Nanobody substitutions against a Flavobacteriaceae DUF2384 domain-containing protein

The target is a DUF2384 domain-containing protein from Flavobacteriaceae.

Target sequence: MKSAPKSYPIATKLPDQVNEAAVLSYLSTETVTIFSLDTLREMALFNEAVIADWLNVNVKTLRNYKNKNTVIKDHVQEKIVLLLSLFKHGKQVFGDYKAFSTWLETNNFFFDNKAPVSFLTTFSGVLFTDDRLTALEYGDNV

Starting nanobody, numbered sequentially rather than by an antibody scheme: QVQLQESGGGLVQAGGSLRLSCAASGSISSSDMMGWYRQAPGKQREFVAISPGSTTTYAGSVKGRFTISRDNAKNTVYLQMNSLEPEDTAVYYCNVIMQGAMYWGQGTQVTVSA

The two are predicted to dock like this:
Amino acid sequence: MKSAPKSYPIATKLPDQVNEAAVLSYLSTETVTIFSLDTLREMALFNEAVIADWLNVNVKTLRNYKNKNTVIKDHVQEKIVLLLSLFKHGKQVFGDYKAFSTWLETNNFFFDNKAPVSFLTTFSGVLFTDDRLTALEYGDNV
Amino acid sequence: QVQLQESGGGLVQAGGSLRLSCAASGSISSSDMMGWYRQAPGKQREFVAISPGSTTTYAGSVKGRFTISRDNAKNTVYLQMNSLEPEDTAVYYCNVIMQGAMYWGQGTQVTVSA
């Protein structure tokens, strides 16, 4: 029996690329549910306030998604998929979600000496973060 | 540029211990991340341990058996490996992550015999 890192079944269906086209393609055949949001919480290892900030909702709204099959607005669904794809890539680069989360919390020269976690509130901030992951992955030009 | 030099690998019987060292050239701040990865023949490189200065993370398969530590004055990271098992056999790589770049050492072979 292997002692494997924590895995998430949804991750196999998530886009391999962190971009708008991949998110839209995913959403053309898949639906974001409370399961998707719960997966993000577990991958990210961050509290509800941080997750809510990333999704541009308050914590009360985030909690309400757990009840009554509340419909998640399209732009929130898109952001959830984008973030899940980012964490999939981060896990690939770091081999571990906690290691990636630690990097997200660490002040970084390329993020104006701020932590990348604070840039995940915008679509373009997530794309930039993913660009930096790719740079780490290949180790060039630094 | 940072250069990394691993040492301490070798052959050990199951249940034994080894201590790996990785010395870095150049300045590494206490906030830079240093860590260990390993690669067994025919498998992908996998995460073992990382120390971001104040917090330490271990792969589940090594937790409780391996300990990472740092001597920032010497720009050196260590991996104490206890209760070694044959499945720990791999080339062990040191890495440093400093402000957007990953730097890798050349690796040191660890072989655990039954």
């Amino acid at each position: 029996m292997k002692s494997a890192p924590k895995s998430y079944p949804i991750a196999t269906k998530l886009p391999d690329q962190v971009n708008e086209a991949a998110v839209l393609s995913y959403l053309s055949t898949e639906t974001v549910t409370i399961f998707s949001l719960d997966t993000l919480r577990e991958m990210a290892l961050f509290n509800e306030a941080v997750i809510a900030d990333w999704l541009n909702v308050n914590v009360k709204t985030l909690r309400n998604y757990k009840n009554k099959n509340t419909v998640i607005k399209d732009h929130v669904q898109e952001k959830i998929v984008l973030l899940l794809s980012l964490f999939k890539h981060g896990k690939q680069v770091f081999g571990d979600y906690k290691a990636f989360s630690t990097w997200l919390e660490t002040n970084n020269f390329f993020f104006d000496n701020k932590a990348p976690v604070s840039f995940l509130t915008t679509f373009s901030g997530v794309l930039f973060t993913d660009d930096r992951l790719t740079a780490l992955e290949y180790g060039d030009n630094v | 540029q940072v250069q990394l030099q691993e040492s301490g690998g070798g052959l050990v019987q199951a249940g034994g211990s080894l201590r790996l060292s990785c010395a870095a050239s150049g300045s590494i701040s206490s906030s830079d991340m240093m860590g260990w990865y390993r690669q067994a023949p025919g498998k992908q490189r996998e995460f073992v341990a990382i120390s971001p200065g104040s917090t330490t993370t271990y792969a589940g398969s090594v937790k409780g058996r391996f300990t990472i530590s740092r001597d920032n004055a010497k720009n050196t990271v260590y991996l104490q490996m206890n209760s070694l098992e044959p499945e720990d056999t791999a080339v062990y790589y040191c890495n440093v992550i400093m402000q957007g770049a990953m730097y890798w050492g050349q690796g040191t072979q660890v072989t655990v015999s039954a």

Nothing here comes from a binding experiment, and every structure and effect is a prediction.

1. M102R gives a large predicted loss against the starting design, our first baseline. The CDR3 methionine lies against target V93 and F94, whereas the arginine mutant cannot be placed reliably on the target. A charged guanidinium is probably a poor partner for these nonpolar side chains.

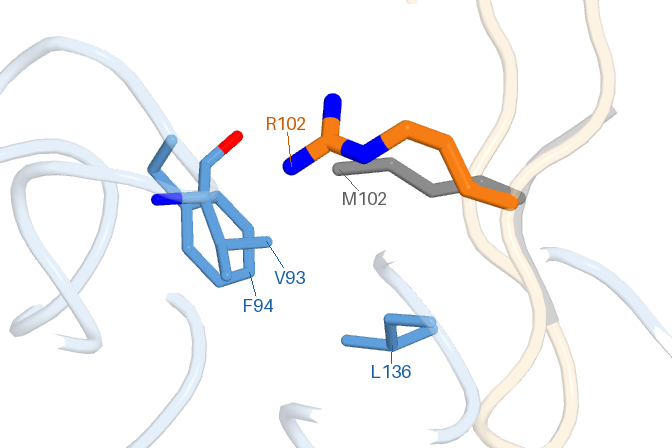
M102R laid onto the baseline pose near target V93, F94 and L136, with the old side chain gray, the new one orange and target residues blue. Only one of the repeated predictions is pictured each time, with dashes for its possible hydrogen bonds; only those that persist from model to model count as bonds in the text.

2. I50M+T57A+G100D is predicted to weaken binding. In CDR2, I50 rests on target A99 and T57 on target K98, and their replacements only graze those residues. In CDR3, D100 makes fuller contact with target F110 than glycine does, but the whole nanobody shifts. Looser CDR2 packing may contribute, though the substitutions cannot be judged separately.

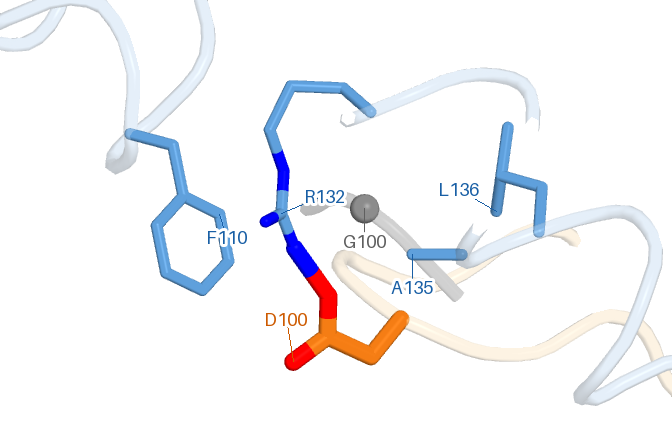
G100D with target F110, R132, A135 and L136.

3. M33V scores far below the baseline. M33 in CDR1 reaches the helical target residues T102 and W103, and with valine the binding mode becomes uncertain. Valine is also hydrophobic, so the position seems to need the reach or flexible shape of methionine as well.

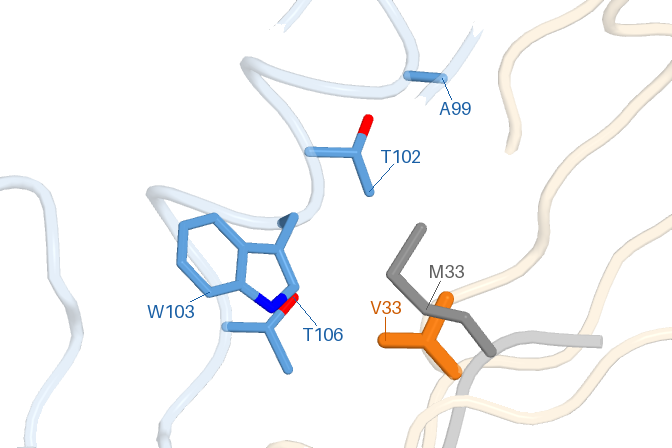
M33V with target A99, T102, W103 and T106.

4. M33F+A101W is a much poorer predicted binder. The mutant puts rigid aromatic rings in place of the methionine against target T102 and W103 and a CDR3 alanine that just brushes target L136. No dependable pose emerges. Either ring could be too bulky, but the model does not show which, if either.

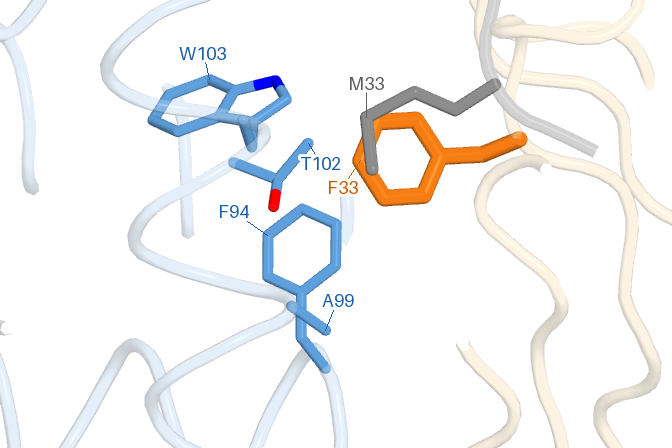
M33F with target F94, A99, T102 and W103.

5. G100E+M102S is predicted to be deleterious, and its placement on the target is doubtful. Serine is too short and polar to be a likely stand-in for methionine against target V93 and F94. Glutamate, meanwhile, adds bulk and charge where glycine skims target F110, R132 and L136. Either could account for the result.

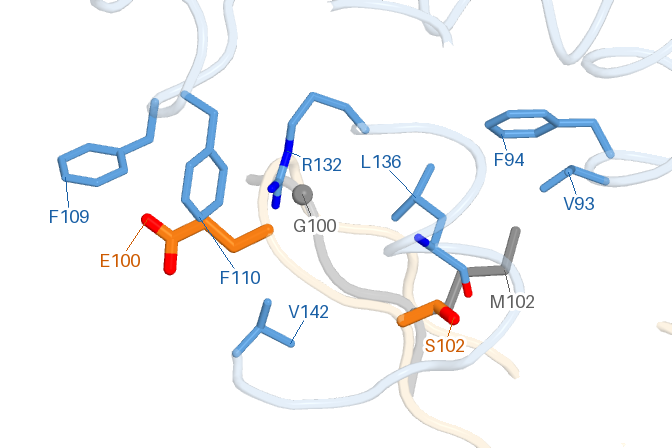
G100E and M102S laid onto the baseline pose near target V93, F94, F110, R132 and L136.

6. T55S is predicted to be neutral. Neither threonine nor serine at this CDR2 position keeps up any contact with the target, so removing a methyl group changes little. The baseline keeps its threonine.

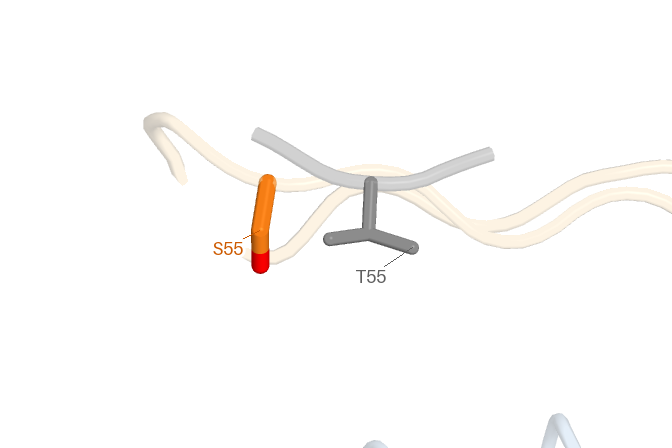
T55S, with no target residue close enough to be drawn.

7. T55R gives a predicted gain and becomes the baseline. Where threonine makes no lasting contact, arginine lies along target T102 and forms a salt bridge with target E105. Its length and positive charge presumably let it reach an acidic partner that threonine and serine cannot engage.

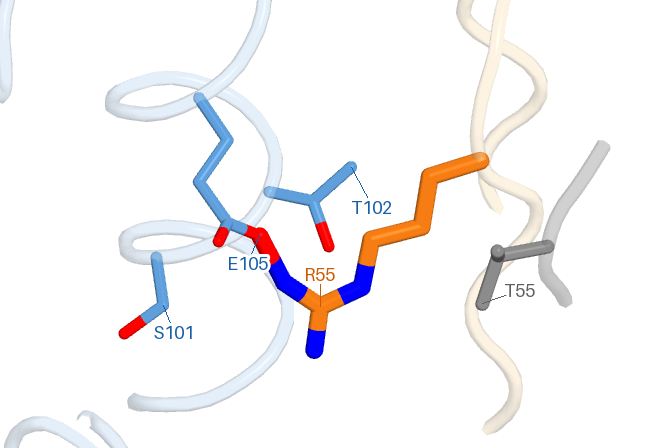
T55R with target S101, T102 and E105.

8. Y103F scores level with the baseline and is not kept. The CDR3 tyrosine sits against N141 in the target's C-terminal tail, while phenylalanine only brushes target D140. The backbone of the nanobody's W104 also gives up a hydrogen bond to target N141. These tail contacts, and the tyrosine hydroxyl, appear to count for little.

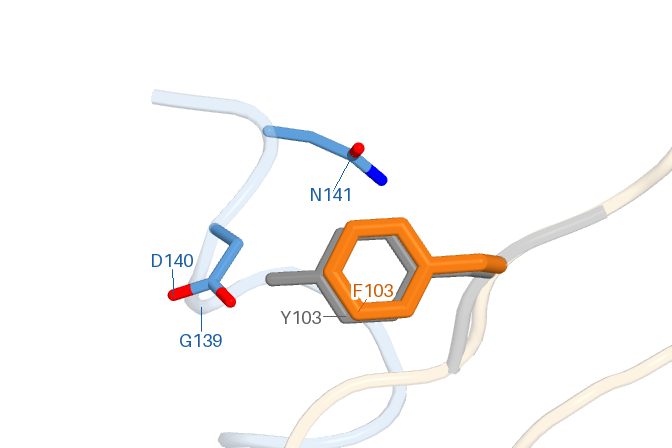
Y103F with target G139, D140 and N141.

9. Y58L+A101R is predicted to strengthen binding, and both substitutions join T55R in the baseline. Y58 in CDR2 has no persistent target contact, but the backbone of L58 hydrogen-bonds to target K98. R101 lies against target G139, as alanine does in the preceding baseline. The new backbone bond may help, as may a positive charge near the acidic target D140, but neither substitution can take the credit alone.

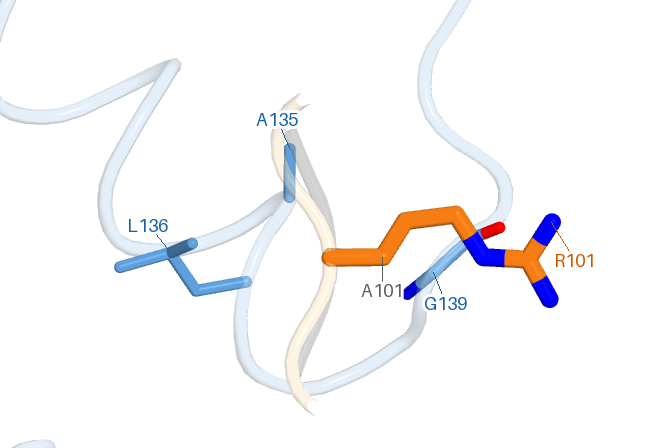
A101R with target A135, L136 and G139.

10. R55T+R101A brings a large predicted loss. Reverting both arginines leaves Y58L as the only change from the start. Position 55 loses its salt bridge to target E105 and a hydrogen bond to target T106, although A101 still meets target G139. The backbone hydrogen bonds from the nanobody's L58 to target K98 and from its M102 to target L136 also disappear. Leucine at 58 thus seems insufficient without at least one of the arginines.

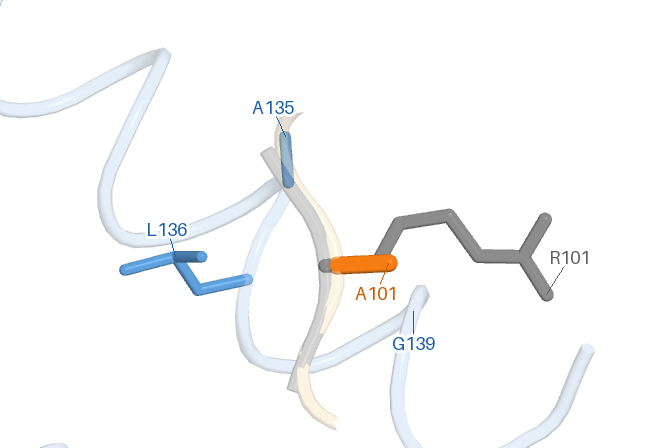
R101A with target A135, L136 and G139.

11. R55N+R101L is predicted to weaken binding sharply. Asparagine, short and uncharged, keeps neither of R55's bonds to target E105 and T106. L101 touches target Y138 as well as G139, but the nanobody's I50 leaves target T102 and the bond from L58 to target K98 is lost. The extra nonpolar contact apparently cannot make up for removing the arginines.

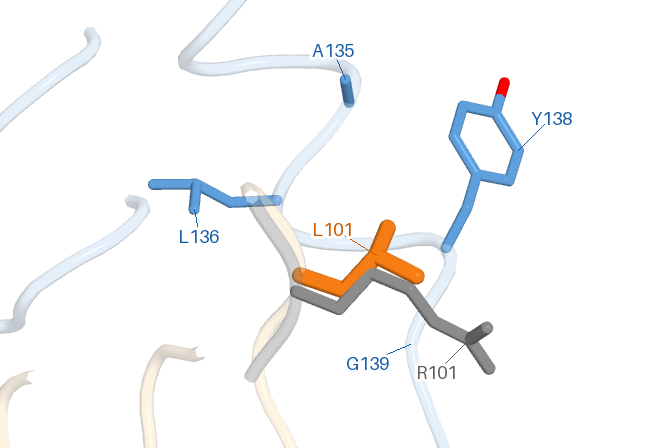
R101L with target A135, L136, Y138 and G139.

12. M33K+T57D falls far below the baseline in the predictions, with no trustworthy pose. Lysine has roughly the reach of methionine but brings a charge to the site against target T102 and W103. Aspartate replaces a threonine that here touches target K98 and hydrogen-bonds to target T102. Any attraction between D57 and target K98 is not enough to rescue the pair.

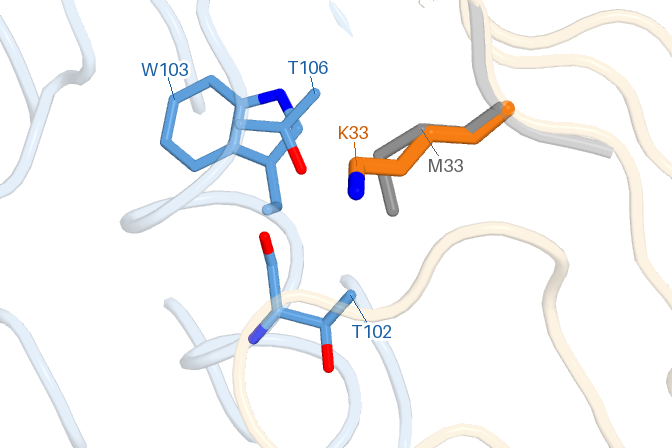
M33K laid onto the baseline pose near target T102, W103 and T106.

13. M102R, now on the current baseline, is again predicted to be strongly deleterious. Methionine covers target V93, F94 and L136, and its backbone hydrogen-bonds to that of L136. Arginine instead bonds to the backbone of target V93 and leans on target D140. The nanobody shifts, and its R101 leaves target G139. These polar contacts look like a poor exchange for filling the hydrophobic patch.

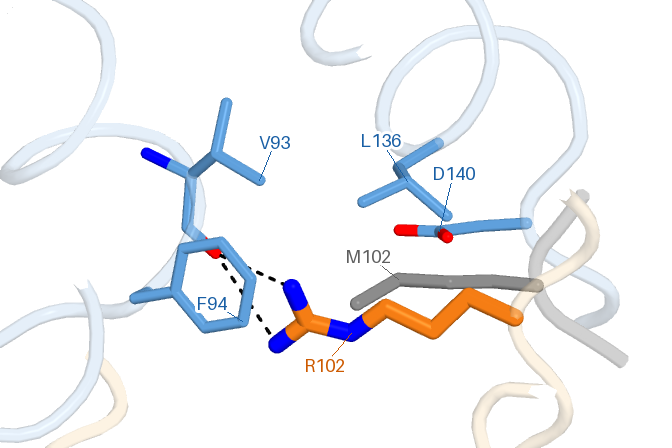
M102R with target V93, F94, L136 and D140.

14. T57S+R101T is a much poorer predicted binder. S57 stays against target K98 but lacks the hydrogen bond to target T102, and T101 leaves target G139 for glancing contact with L136 and D140. Elsewhere, P52 loses target T106, L58 its bond to target K98, and M102 target V93, while the nanobody's K63 comes close to the like charge of target K98. The interface seems to loosen broadly, and the cause cannot be pinned on one substitution.

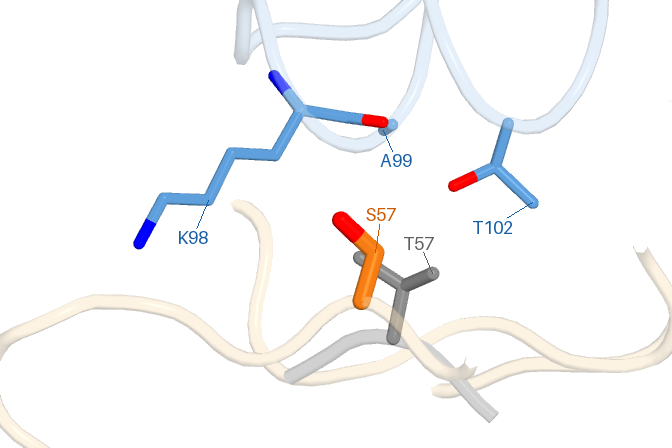
T57S with target K98, A99 and T102.

15. M102Y gives a large predicted loss. Tyrosine keeps contact with target V93 and L136 and adds D140, but it misses target F94 and the backbone hydrogen bond to target L136. Taken with arginine, this suggests that a large side chain is not enough, and that the patch suits a flexible, nonpolar one.

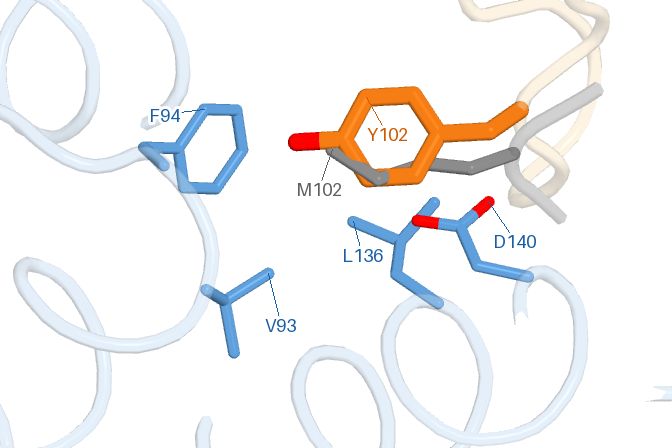
M102Y with target V93, F94, L136 and D140.

16. I50A+P52I+I97L is predicted to be severely deleterious. In the baseline, I50 contacts target T102, P52 contacts target T102 and T106, and I97 in CDR3 rests on target F94. The mutant has no well-defined pose, so its contacts explain nothing. All the new residues are nonpolar, which points to shape or loop conformation as the likely problem.

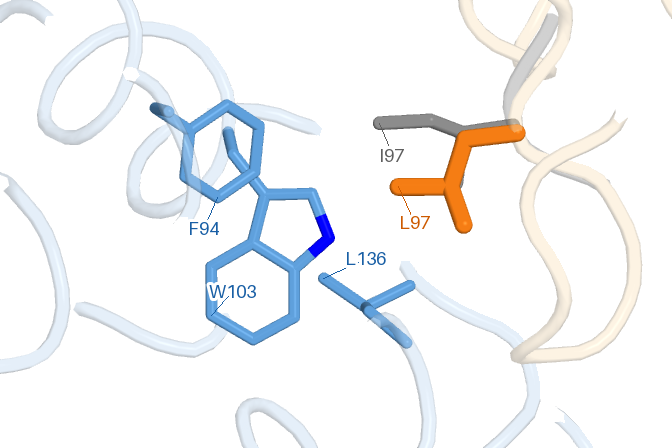
I97L laid onto the baseline pose near target F94, W103 and L136.

17. S31I+P52N+T57I is a better predicted binder, and all three substitutions enter the baseline. N52 preserves proline's contacts with target T102 and T106 and adds a hydrogen bond to T106. I57 stays against target K98 but cannot make threonine's hydrogen bond to target T102. I31 in CDR1 drops serine's faint contacts with target T106 and N107. The nanobody's F47 gains target G95 and R55 gains target T102, while I50 leaves T102 and L58 loses its bond to target K98. The asparagine's bond and a nonpolar side chain along the stem of target K98 are plausible contributors, but neither is tested alone.

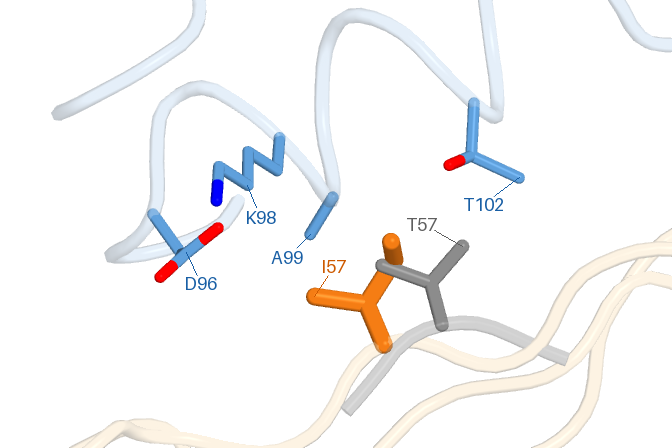
T57I with target D96, K98, A99 and T102.

18. N52K+G100K scores far below the baseline, and the model no longer settles on a credible complex. The first lysine replaces the compact amide that bonds to target T106. The second replaces a glycine lying lightly against target F110, R132, A135 and L136. Crowding at either site, or repulsion from target R132, could be responsible.

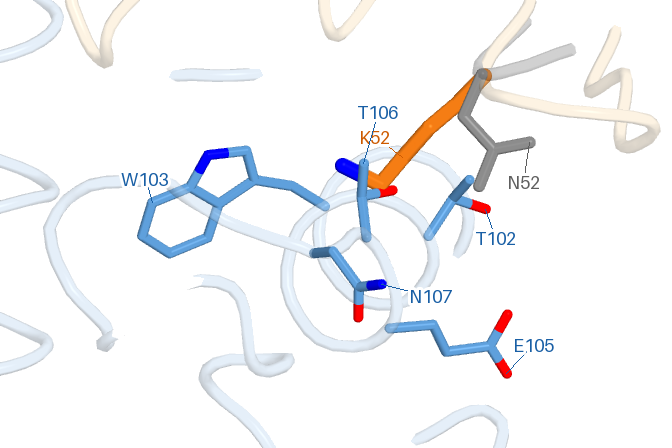
N52K laid onto the baseline pose near target T102, W103, E105, T106 and N107.

The best design overall is mutant 17, which carries S31I+P52N+T55R+T57I+Y58L+A101R. It is a far better predicted binder than the start, and its interface is modelled with confidence.

Final sequence: QVQLQESGGGLVQAGGSLRLSCAASGSISSIDMMGWYRQAPGKQREFVAISNGSRTILAGSVKGRFTISRDNAKNTVYLQMNSLEPEDTAVYYCNVIMQGRMYWGQGTQVTVSA

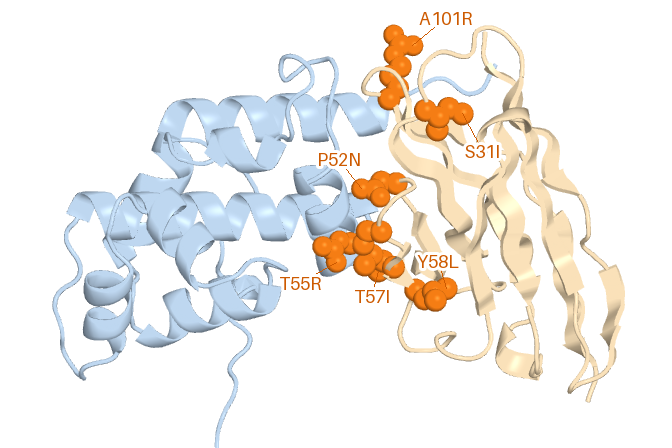
The final complex, with the target pale blue, the nanobody pale orange and the side chains that differ from the start as orange spheres.

For this target, the predictions favor a closely fitted nonpolar core. The clearest preferences are for methionine at nanobody position 102, against target V93, F94 and L136, and at position 33, against target T102 and W103. The nanobody's Y37, I50 and I97 gather around target F94, with Y37 also hydrogen-bonding to its backbone, and F47 covers target G95, D96 and A99. These residues are worth keeping, though none is varied alone.

Around that core, the predictions favor well-placed polar partners. Arginine at nanobody position 55, paired with target E105, is the only gain traced to a single substitution. With less certainty, they favor arginine at 101, which forms a salt bridge with target D140 in the final model, asparagine at 52 for target T106, and isoleucine at 57 against target K98. The roles of the nanobody's I31 and L58 remain unclear, and position 103 tolerates either tyrosine or phenylalanine.

The changes to avoid, on these predictions, are shortening, charging or adding a ring to either methionine, and removing both arginines. Charged replacements for the nanobody's G100 also look unpromising, although each comes with other substitutions.